Designing a minibinder for a group-specific protein from Bacillales

The target is a group-specific protein from Bacillales, or possibly one domain of it: MEKMMTININETEVLKLARERIAELVKEVDSEYVYWDSEELMKRTCMSWNTIQNNFFFDPRFIKAKLGGKWYFPVQETREFLRQWLFEHLKKGEM

The starting binder is a 64-residue miniprotein: SAARRRRRRRYLGEDDYNDVPDTPEEMVEAAQGMSAENARNFIYWIRRTYGARMALIVLIGLAQ

Structure prediction before any mutation:
């Protein structure tokens, strides 16, 4: 215990990293979205905006709304749609 | 129109990830890059959003 306690610089560094990790987790919880915007949709799908428009943006099952010049997508319904769309797409051509 | 497209780009920035085709020329070009299924969905969306006249203009453009 004595010698391990003399690494206080290491303890300070560990506490700093833990605080940063906790702050990241709190930010993730606090940033849970009801809607995604276009940037978040691109991030979550790993697709460019052109790829989204060429593939599923205009699918009538894909729920979307434009507010103040920006597109918004309901998170739960979008996740369900994308799972279905991905399975359909895999069966059509890449399998 | 070109002027409207330039104003939208400048107002919203170069990489406007909210830009969806909104002129007949853009719509025809976009549809040519789509699968038949997606192009059908796109034409229906145009009809709902801009009306049957715009959808017809785009269909005529695709036939040319």
């Amino acid at each position: 215990m004595e010698k391990m306690m003399t690494i206080n610089i290491n303890e300070t560094e560990v506490l700093k990293l833990a605080r940063e990790r906790i702050a990241e987790l709190v930010k993730e919880v606090d940033s849970e979205y009801v809607y995604w915007d276009s940037e978040e949709l691109m991030k979550r799908t790993c697709m460019s905006w052109n790829t989204i428009q060429n593939n599923f943006f205009f699918d009538p099952r894909f729920i979307k709304a434009k507010l103040g010049g920006k597109w918004y997508f309901p998170v739960q319904e979008t996740r369900e749609f994308l799972r279905q769309w991905l399975f359909e797409h895999l069966k059509k051509g890449e399998m | 129109s070109a002027a409207r497209r330039r104003r939208r780009r400048r107002y919203l920035g170069e990489d406007d990830y909210n830009d969806v085709p909104d002129t007949p020329e853009e719509m025809v070009e976009a549809a040519q890059g789509m699968s038949a299924e997606n192009a059908r969905n796109f034409i229906y969306w145009i009809r709902r959003t801009y009306g049957a006249r715009m959808a017809l203009i785009v269909l005529i453009g695709l036939a040319q």

The site on the target includes the aromatic residues Trp49, Phe57, Phe58 and Trp71, along with polar ones such as Ser38, Gln53 and Asn54. The binder meets it with two segments: residues 17 to 20, where helix 2 runs into a loop, and residues 34 to 45, mostly in helix 4. The structures and binding effects described here come from a structure prediction model, so they are plausible estimates and not measurements. Every swap is made in the binder, and each design is compared with the parent sequence, the best one so far.

Design 1. Binder Arg10 sits in helix 1 and has no lasting contact with the target. What does Arg10Leu do? Result: predicted affinity increases, and the swap is kept. Leu10 does not engage the target either, but other contacts change. Binder Asp19 gains a salt bridge to target Lys66 and a hydrogen bond to target Trp71, while binder Asn18 trades target Lys70 for Trp49. Binder Tyr17 lets go of target Ser38 and Met42. The benefit is presumably indirect, perhaps through how the neighbouring helix settles.

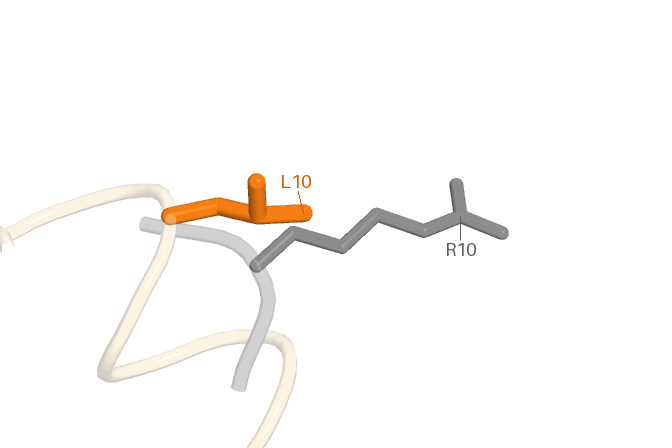
Arg10Leu, with the old side chain gray and the new one orange; target residues, blue in other close-ups, are too distant to be drawn. Only one of the repeated predictions is pictured each time, with dashes for its possible hydrogen bonds; a bond that most other predictions lack is treated as absent in the text.

Design 2. In the binder's loop, Asp19 makes backbone hydrogen bonds to target Trp49 and Gln53, besides its new links to target Lys66 and Trp71. How does Asp19Glu, with the same charge on a longer arm, compare? Result: it comes out behind in the prediction and is dropped. The binder can no longer be placed reliably on the target. Possibly the extra methylene moves the charge out of register with its partners.

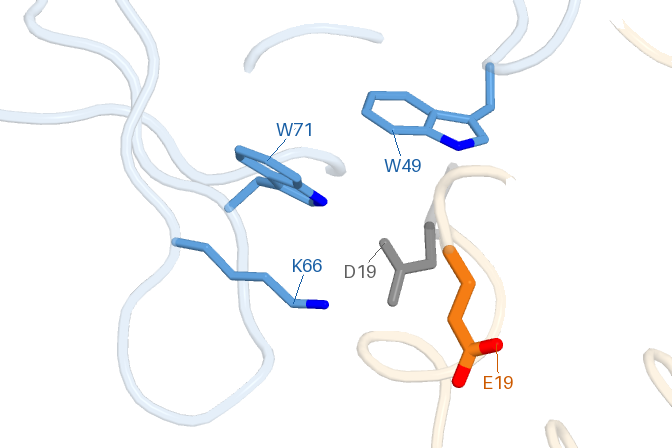
Asp19Glu with target Trp49, Lys66 and Trp71.

Design 3. Binder Trp45, in helix 4, rests against target Phe58. What follows from Trp45Val, which keeps the position hydrophobic with a smaller side chain? Result: the swap is predicted to be very damaging, and the parent sequence stands. No dependable bound arrangement emerges. Valine is probably too short to replace the contact between rings, and its branch at the beta carbon also suits a helix poorly.

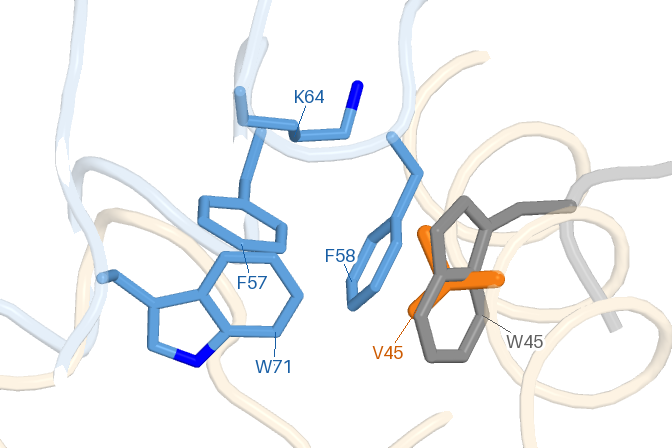
Trp45Val laid onto the parent's pose, with target Phe57, Phe58, Lys64 and Trp71.

Design 4. Binder Arg6 lies in the arginine-rich helix 1 and has no regular partner on the target. Does Arg6Ala make a difference? Result: it is predicted to be advantageous and joins the parent sequence. Ala6 stays off the interface, yet binder Val20 and Trp45 now both lean on target Trp71, while binder Asp19 loses its backbone hydrogen bond to target Gln53. Alanine favors helices and removes one of many crowded positive charges, so it may steady the binder's fold.

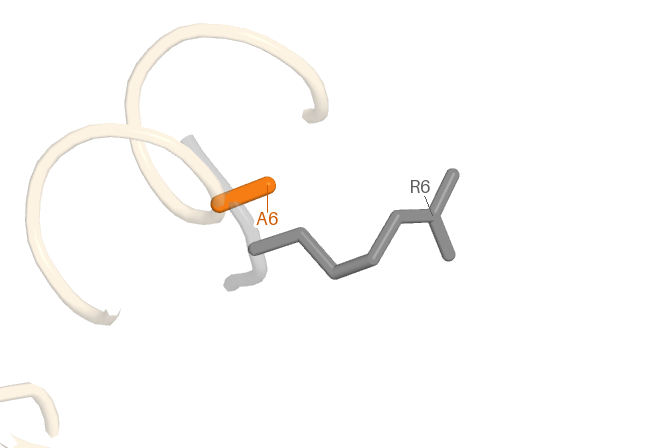
Arg6Ala, with no target residue near enough to draw.

Design 5. Binder Leu12, in a loop, and Ala39, in helix 4, make no persistent target contact. Binder Asp19 bonds with target Trp49, Lys66 and Trp71, and binder Trp45 touches target Phe58 and Trp71. What happens when Leu12Gly, Asp19Tyr, Ala39Arg and Trp45Tyr come together? Result: predicted affinity is higher, and all four swaps carry forward. The binder shifts on the site. Its Tyr19 makes backbone hydrogen bonds to target Trp49 and Gln53, without the aspartate's other links, and its Tyr45 lies against target Phe58 and Lys64. Binder Tyr17 regains target Ser38 and Met42. Binder Asn18 packs against target Lys70 instead of Ser38 and Trp49, and binder Val20 leaves target Gln53. The new Gly12 and Arg39 remain outside the interface. No single swap can take the credit, but the salt bridge to target Lys66 appears dispensable in this setting.

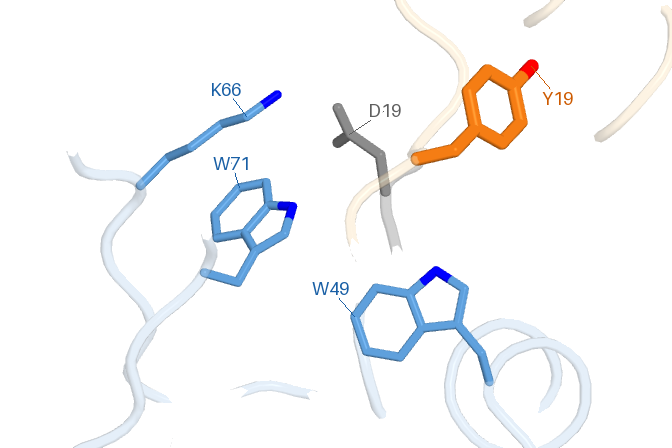
Asp19Tyr with target Trp49, Lys66 and Trp71.

Design 6. Binder Asp16, in helix 2, grazes target Trp49, and the loop's Val20 nestles against target Phe57, Phe58 and Trp71. In binder helix 4, Asn38 hydrogen-bonds to the backbone of target Gln53 and Asn54, and Phe42 meets target Phe58. How do Asp16Asn, Val20Phe, Asn38Gly and Phe42Asn fare as a set? Result: predicted affinity decreases sharply, and none is kept. The complex is too uncertain for contacts to be read. Crowding at position 20, a lost ring at 42 and a helix loosened by glycine are all plausible causes that this design cannot separate.

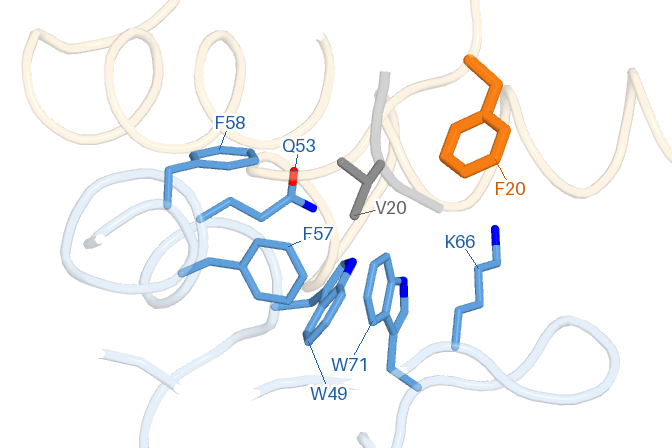
Val20Phe laid onto the parent's pose, among target Trp49, Gln53, Phe57, Phe58, Lys66 and Trp71.

Design 7. Binder Tyr19 uses its backbone to hydrogen-bond to target Trp49 and Gln53. What is the effect of changing its side chain with Tyr19Ile? Result: the design comes out far behind in the prediction, so tyrosine stays. Ile19 retains the same bonds, and binder Asn38 even adds contact with target Asn55, so the contacts do not explain the loss. One possibility is that a beta-branched residue strains this loop.

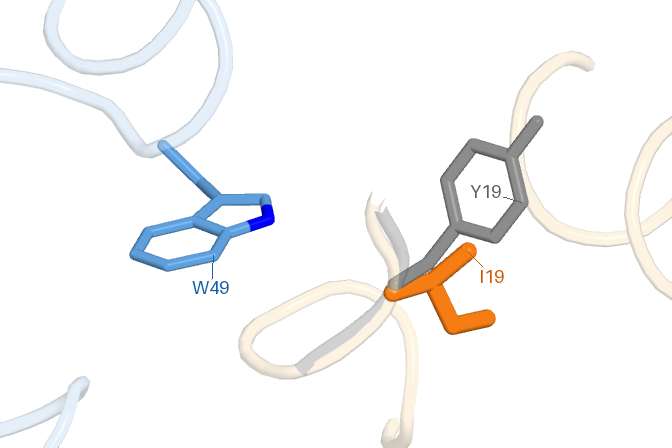
Tyr19Ile beside target Trp49.

Design 8. Binder Leu56 belongs to helix 5 and has no sustained contact with the target. What comes of adding a charge with Leu56Arg? Result: the swap is expected to help binding and enters the parent sequence. Arg56 finds no target partner, and the interface contacts are unchanged, leaving the gain unexplained. An effect on the binder's own surface or overall charge is conceivable.

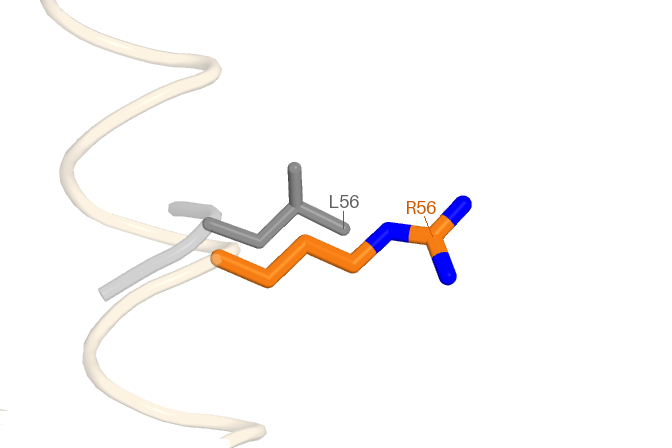
Leu56Arg, with no target residue within drawing range.

Design 9. Binder Asn18, in helix 2, hydrogen-bonds to target Ser38 and lies against target Lys70 and Trp71. Both its side chain and its backbone also hydrogen-bond with that tryptophan. How does Asn18Ile, similar in size but nonpolar, perform? Result: predicted affinity is much lower, and the swap is discarded. Ile18 touches target Ser38, Met42, Trp49 and Trp71, but its hydrogen bonds are gone and the binder moves. Binder Tyr17 loses its backbone bond to target Ser38, and binder Tyr44 parts from target Pro60. The asparagine's directional bonds probably align this segment in a way that greasy contact cannot.

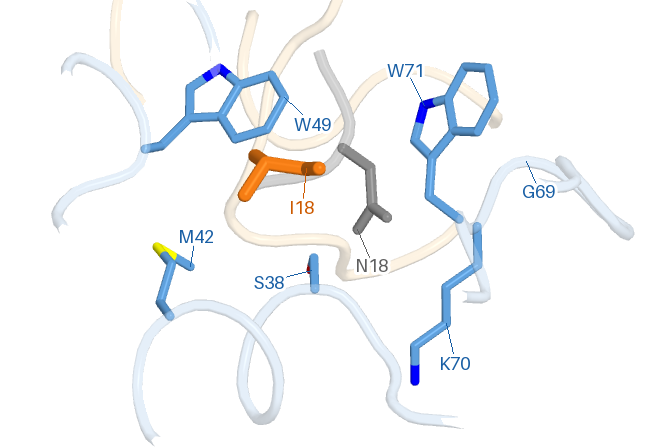
Asn18Ile with target Ser38, Met42, Trp49, Gly69, Lys70 and Trp71.

Design 10. Binder Ile60, also in helix 5, does not consistently reach the target. Where does Ile60Arg leave the design? Result: it is predicted to be tolerated, with about the same affinity, and is not adopted. Arg60 forms no stable target contact either. Added positive charge on this helix therefore does not seem to be a general route to improvement.

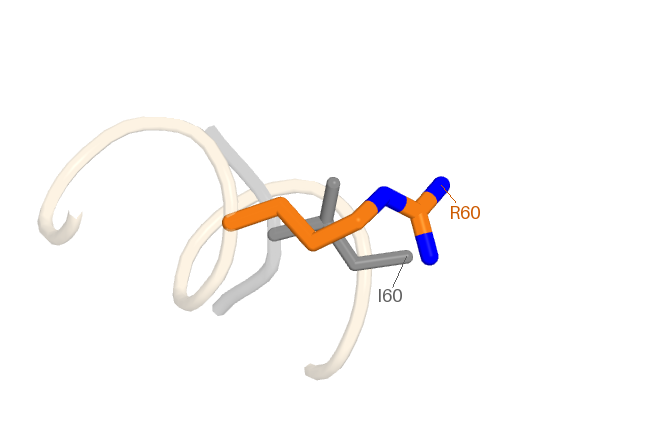
Ile60Arg, with no target residue close enough to show.

Design 11. Binder Asp16 brushes target Trp49, while binder Tyr17 has a backbone hydrogen bond to target Ser38 and rests on target Glu39 and Met42. Binder Val20 meets target Phe57, Phe58 and Trp71, and binder Tyr44, in helix 4, covers target Pro60. What do Asp16Tyr, Tyr17Thr, Val20His and Tyr44Leu do together? Result: they are expected to hurt binding badly, and the parent sequence is retained. The model settles on no trustworthy complex. A larger, polar histidine among the target's aromatic rings is a reasonable suspect, though any of the other swaps may contribute.

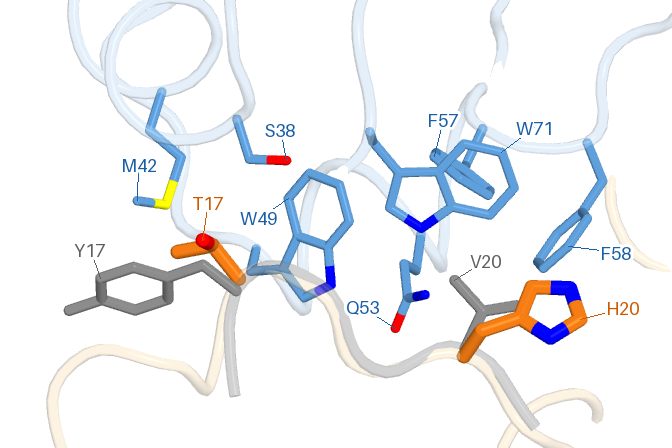
Tyr17Thr and Val20His with target Ser38, Met42, Trp49, Gln53, Phe57, Phe58 and Trp71.

Design 12. Binder Glu14, in helix 2, has no firm target contact, and binder Arg48, in helix 4, only skims target Pro60. Binder Tyr19 bonds through its backbone to target Trp49 and Gln53, and binder Tyr45 presses on target Phe58 and Lys64. What is the combined effect of Glu14Tyr, Tyr19Phe, Tyr45Ile and Arg48Gln? Result: predicted affinity decreases greatly, and the set is left behind. The binder's position on the target becomes uncertain. Losing the ring at position 45 echoes Trp45Val, but its share of the damage is not isolated here.

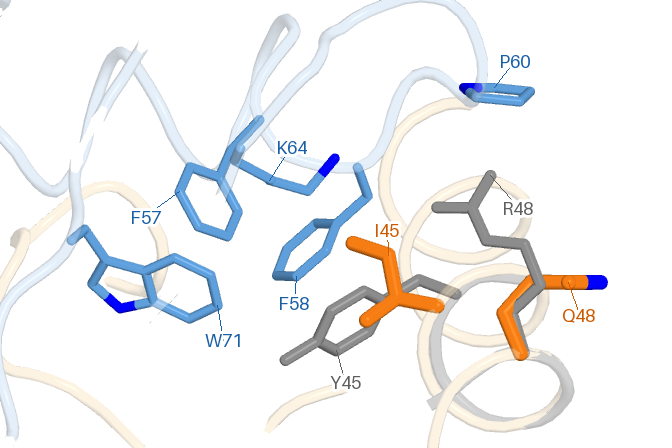
Tyr45Ile and Arg48Gln laid onto the parent's pose, with target Phe57, Phe58, Pro60, Lys64 and Trp71.

Design 13. The ring of binder Tyr17 sits by target Glu39 and Met42, and its backbone bonds to target Ser38. How does the site respond to Tyr17Glu? Result: predicted affinity is about unchanged, and the parent sequence keeps tyrosine. Glu17 preserves the backbone bond and touches target Ser38, Met42 and Trp49, although it brings a negative charge near target Glu39. Either the side chain matters little here, or the new packing offsets the repulsion.

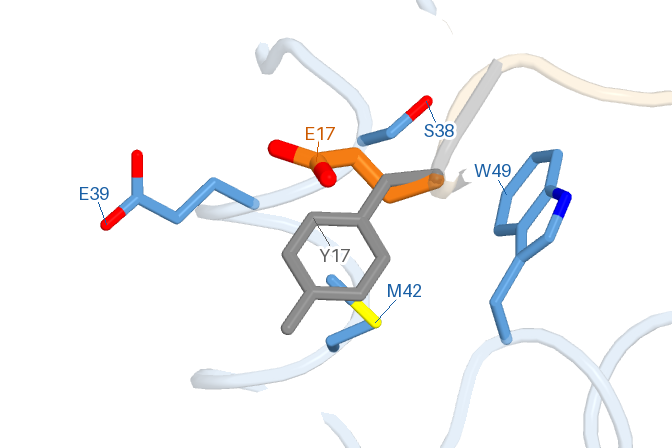
Tyr17Glu with target Ser38, Glu39, Met42 and Trp49.

Design 14. Binder Asn38 hydrogen-bonds to the backbone of target Gln53 and lies against target Asn54. What happens when Asn38Leu replaces its amide with hydrocarbon? Result: the design comes out roughly level in the prediction and is not taken forward. Leu38 still touches target Asn54 but lacks the hydrogen bond, and binder Met34 slips off target Phe58. These interactions may be worth little, or leucine's preference for helices may compensate for their loss.

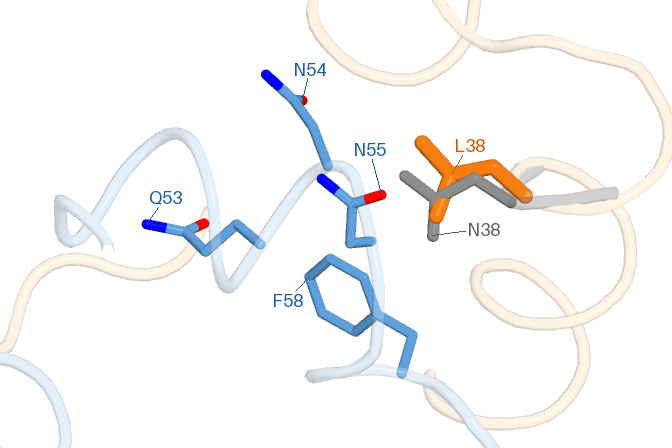
Asn38Leu with target Gln53, Asn54, Asn55 and Phe58.

Design 15. Binder Tyr45 contacts target Phe58 and Lys64. What does Tyr45Thr, which offers a hydroxyl on a shorter side chain, bring? Result: it is predicted to be severely damaging and is rejected. No convincing binding mode is found. Since tryptophan and tyrosine both serve here, while valine and threonine each fare badly as single swaps, the position probably needs the reach and flat face of an aromatic ring.

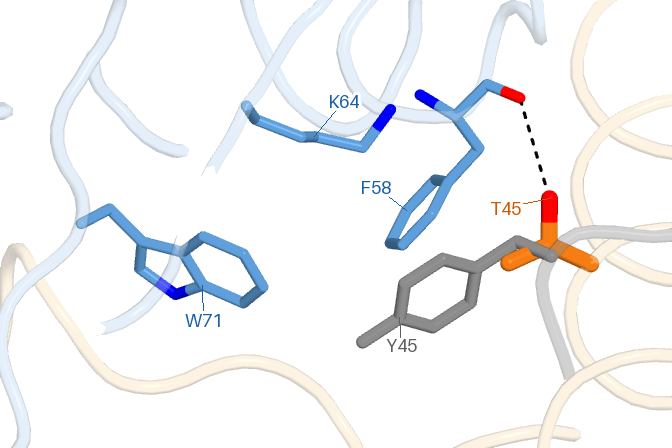
Tyr45Thr with target Phe58, Lys64 and Trp71.

Design 16. Binder Val20 is tucked against target Phe57, Phe58 and Trp71. What does one more carbon, from Val20Ile, do? Result: predicted affinity is far lower, and valine remains. Ile20 keeps those neighbours and also reaches target Trp49 and Gln53. Elsewhere, binder Asn38 picks up target Asn55, while binder Tyr44 loses target Pro60. The space may be so snug that extra bulk disturbs the fit nearby, so touching more residues need not mean fitting better.

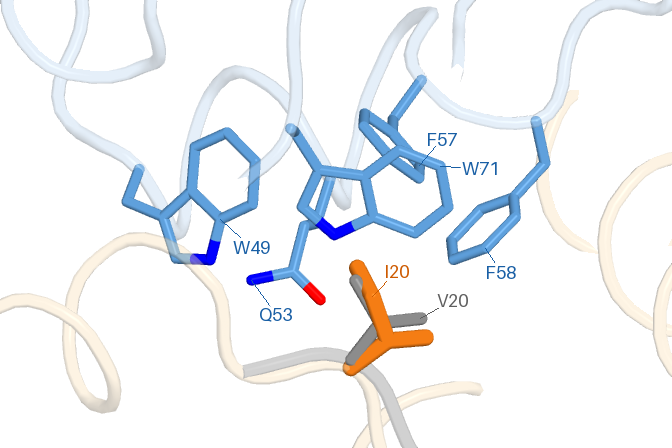
Val20Ile with target Trp49, Gln53, Phe57, Phe58 and Trp71.

The best sequence overall is that of design 8, which carries Arg6Ala, Arg10Leu, Leu12Gly, Asp19Tyr, Ala39Arg, Trp45Tyr and Leu56Arg. It comes out far ahead of the starting binder in the prediction, and its interface is modelled with confidence.

Final sequence: SAARRARRRLYGGEDDYNYVPDTPEEMVEAAQGMSAENRRNFIYYIRRTYGARMARIVLIGLAQ

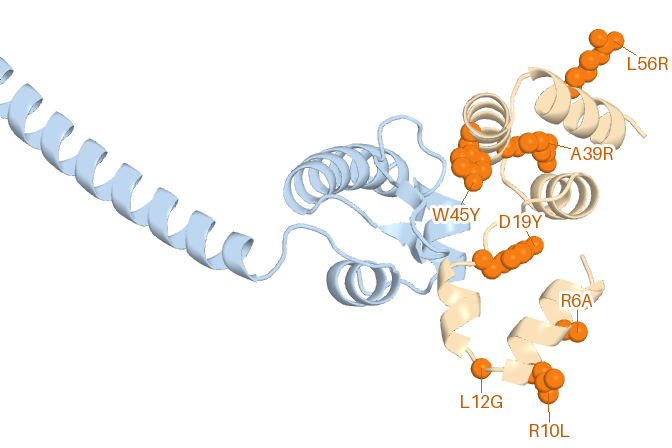
The whole final complex, with the target pale blue, the binder pale orange and the side chains that differ from the start as orange spheres.

For this target, the predictions favor a closely fitted binder segment at positions 18 to 20. They prefer asparagine at 18, hydrogen-bonded to target Ser38 and Trp71, and a compact valine at 20 against target Phe57, Phe58 and Trp71. Position 19 bonds through its backbone to target Trp49 and Gln53, yet its side chain matters: aspartate is preferred to glutamate, and tyrosine to isoleucine. On binder helix 4, they favor an aromatic residue at 45 facing target Phe58, which binder Met34, Asn41 and Phe42 also contact. Those three are not tested individually, nor are binder Tyr44 on target Pro60 and the salt bridge from binder Glu37 to target Lys92.

Binder positions 17 and 38 look more forgiving, accepting glutamate and leucine respectively. Positions outside the interface also deserve attention, since single swaps at 6, 10 and 56 each raise predicted affinity. The changes to avoid, according to the predictions, are trading the hydrogen bonds at 18 for nonpolar packing, adding bulk at 20, and replacing the ring at 45 with a short, branched side chain.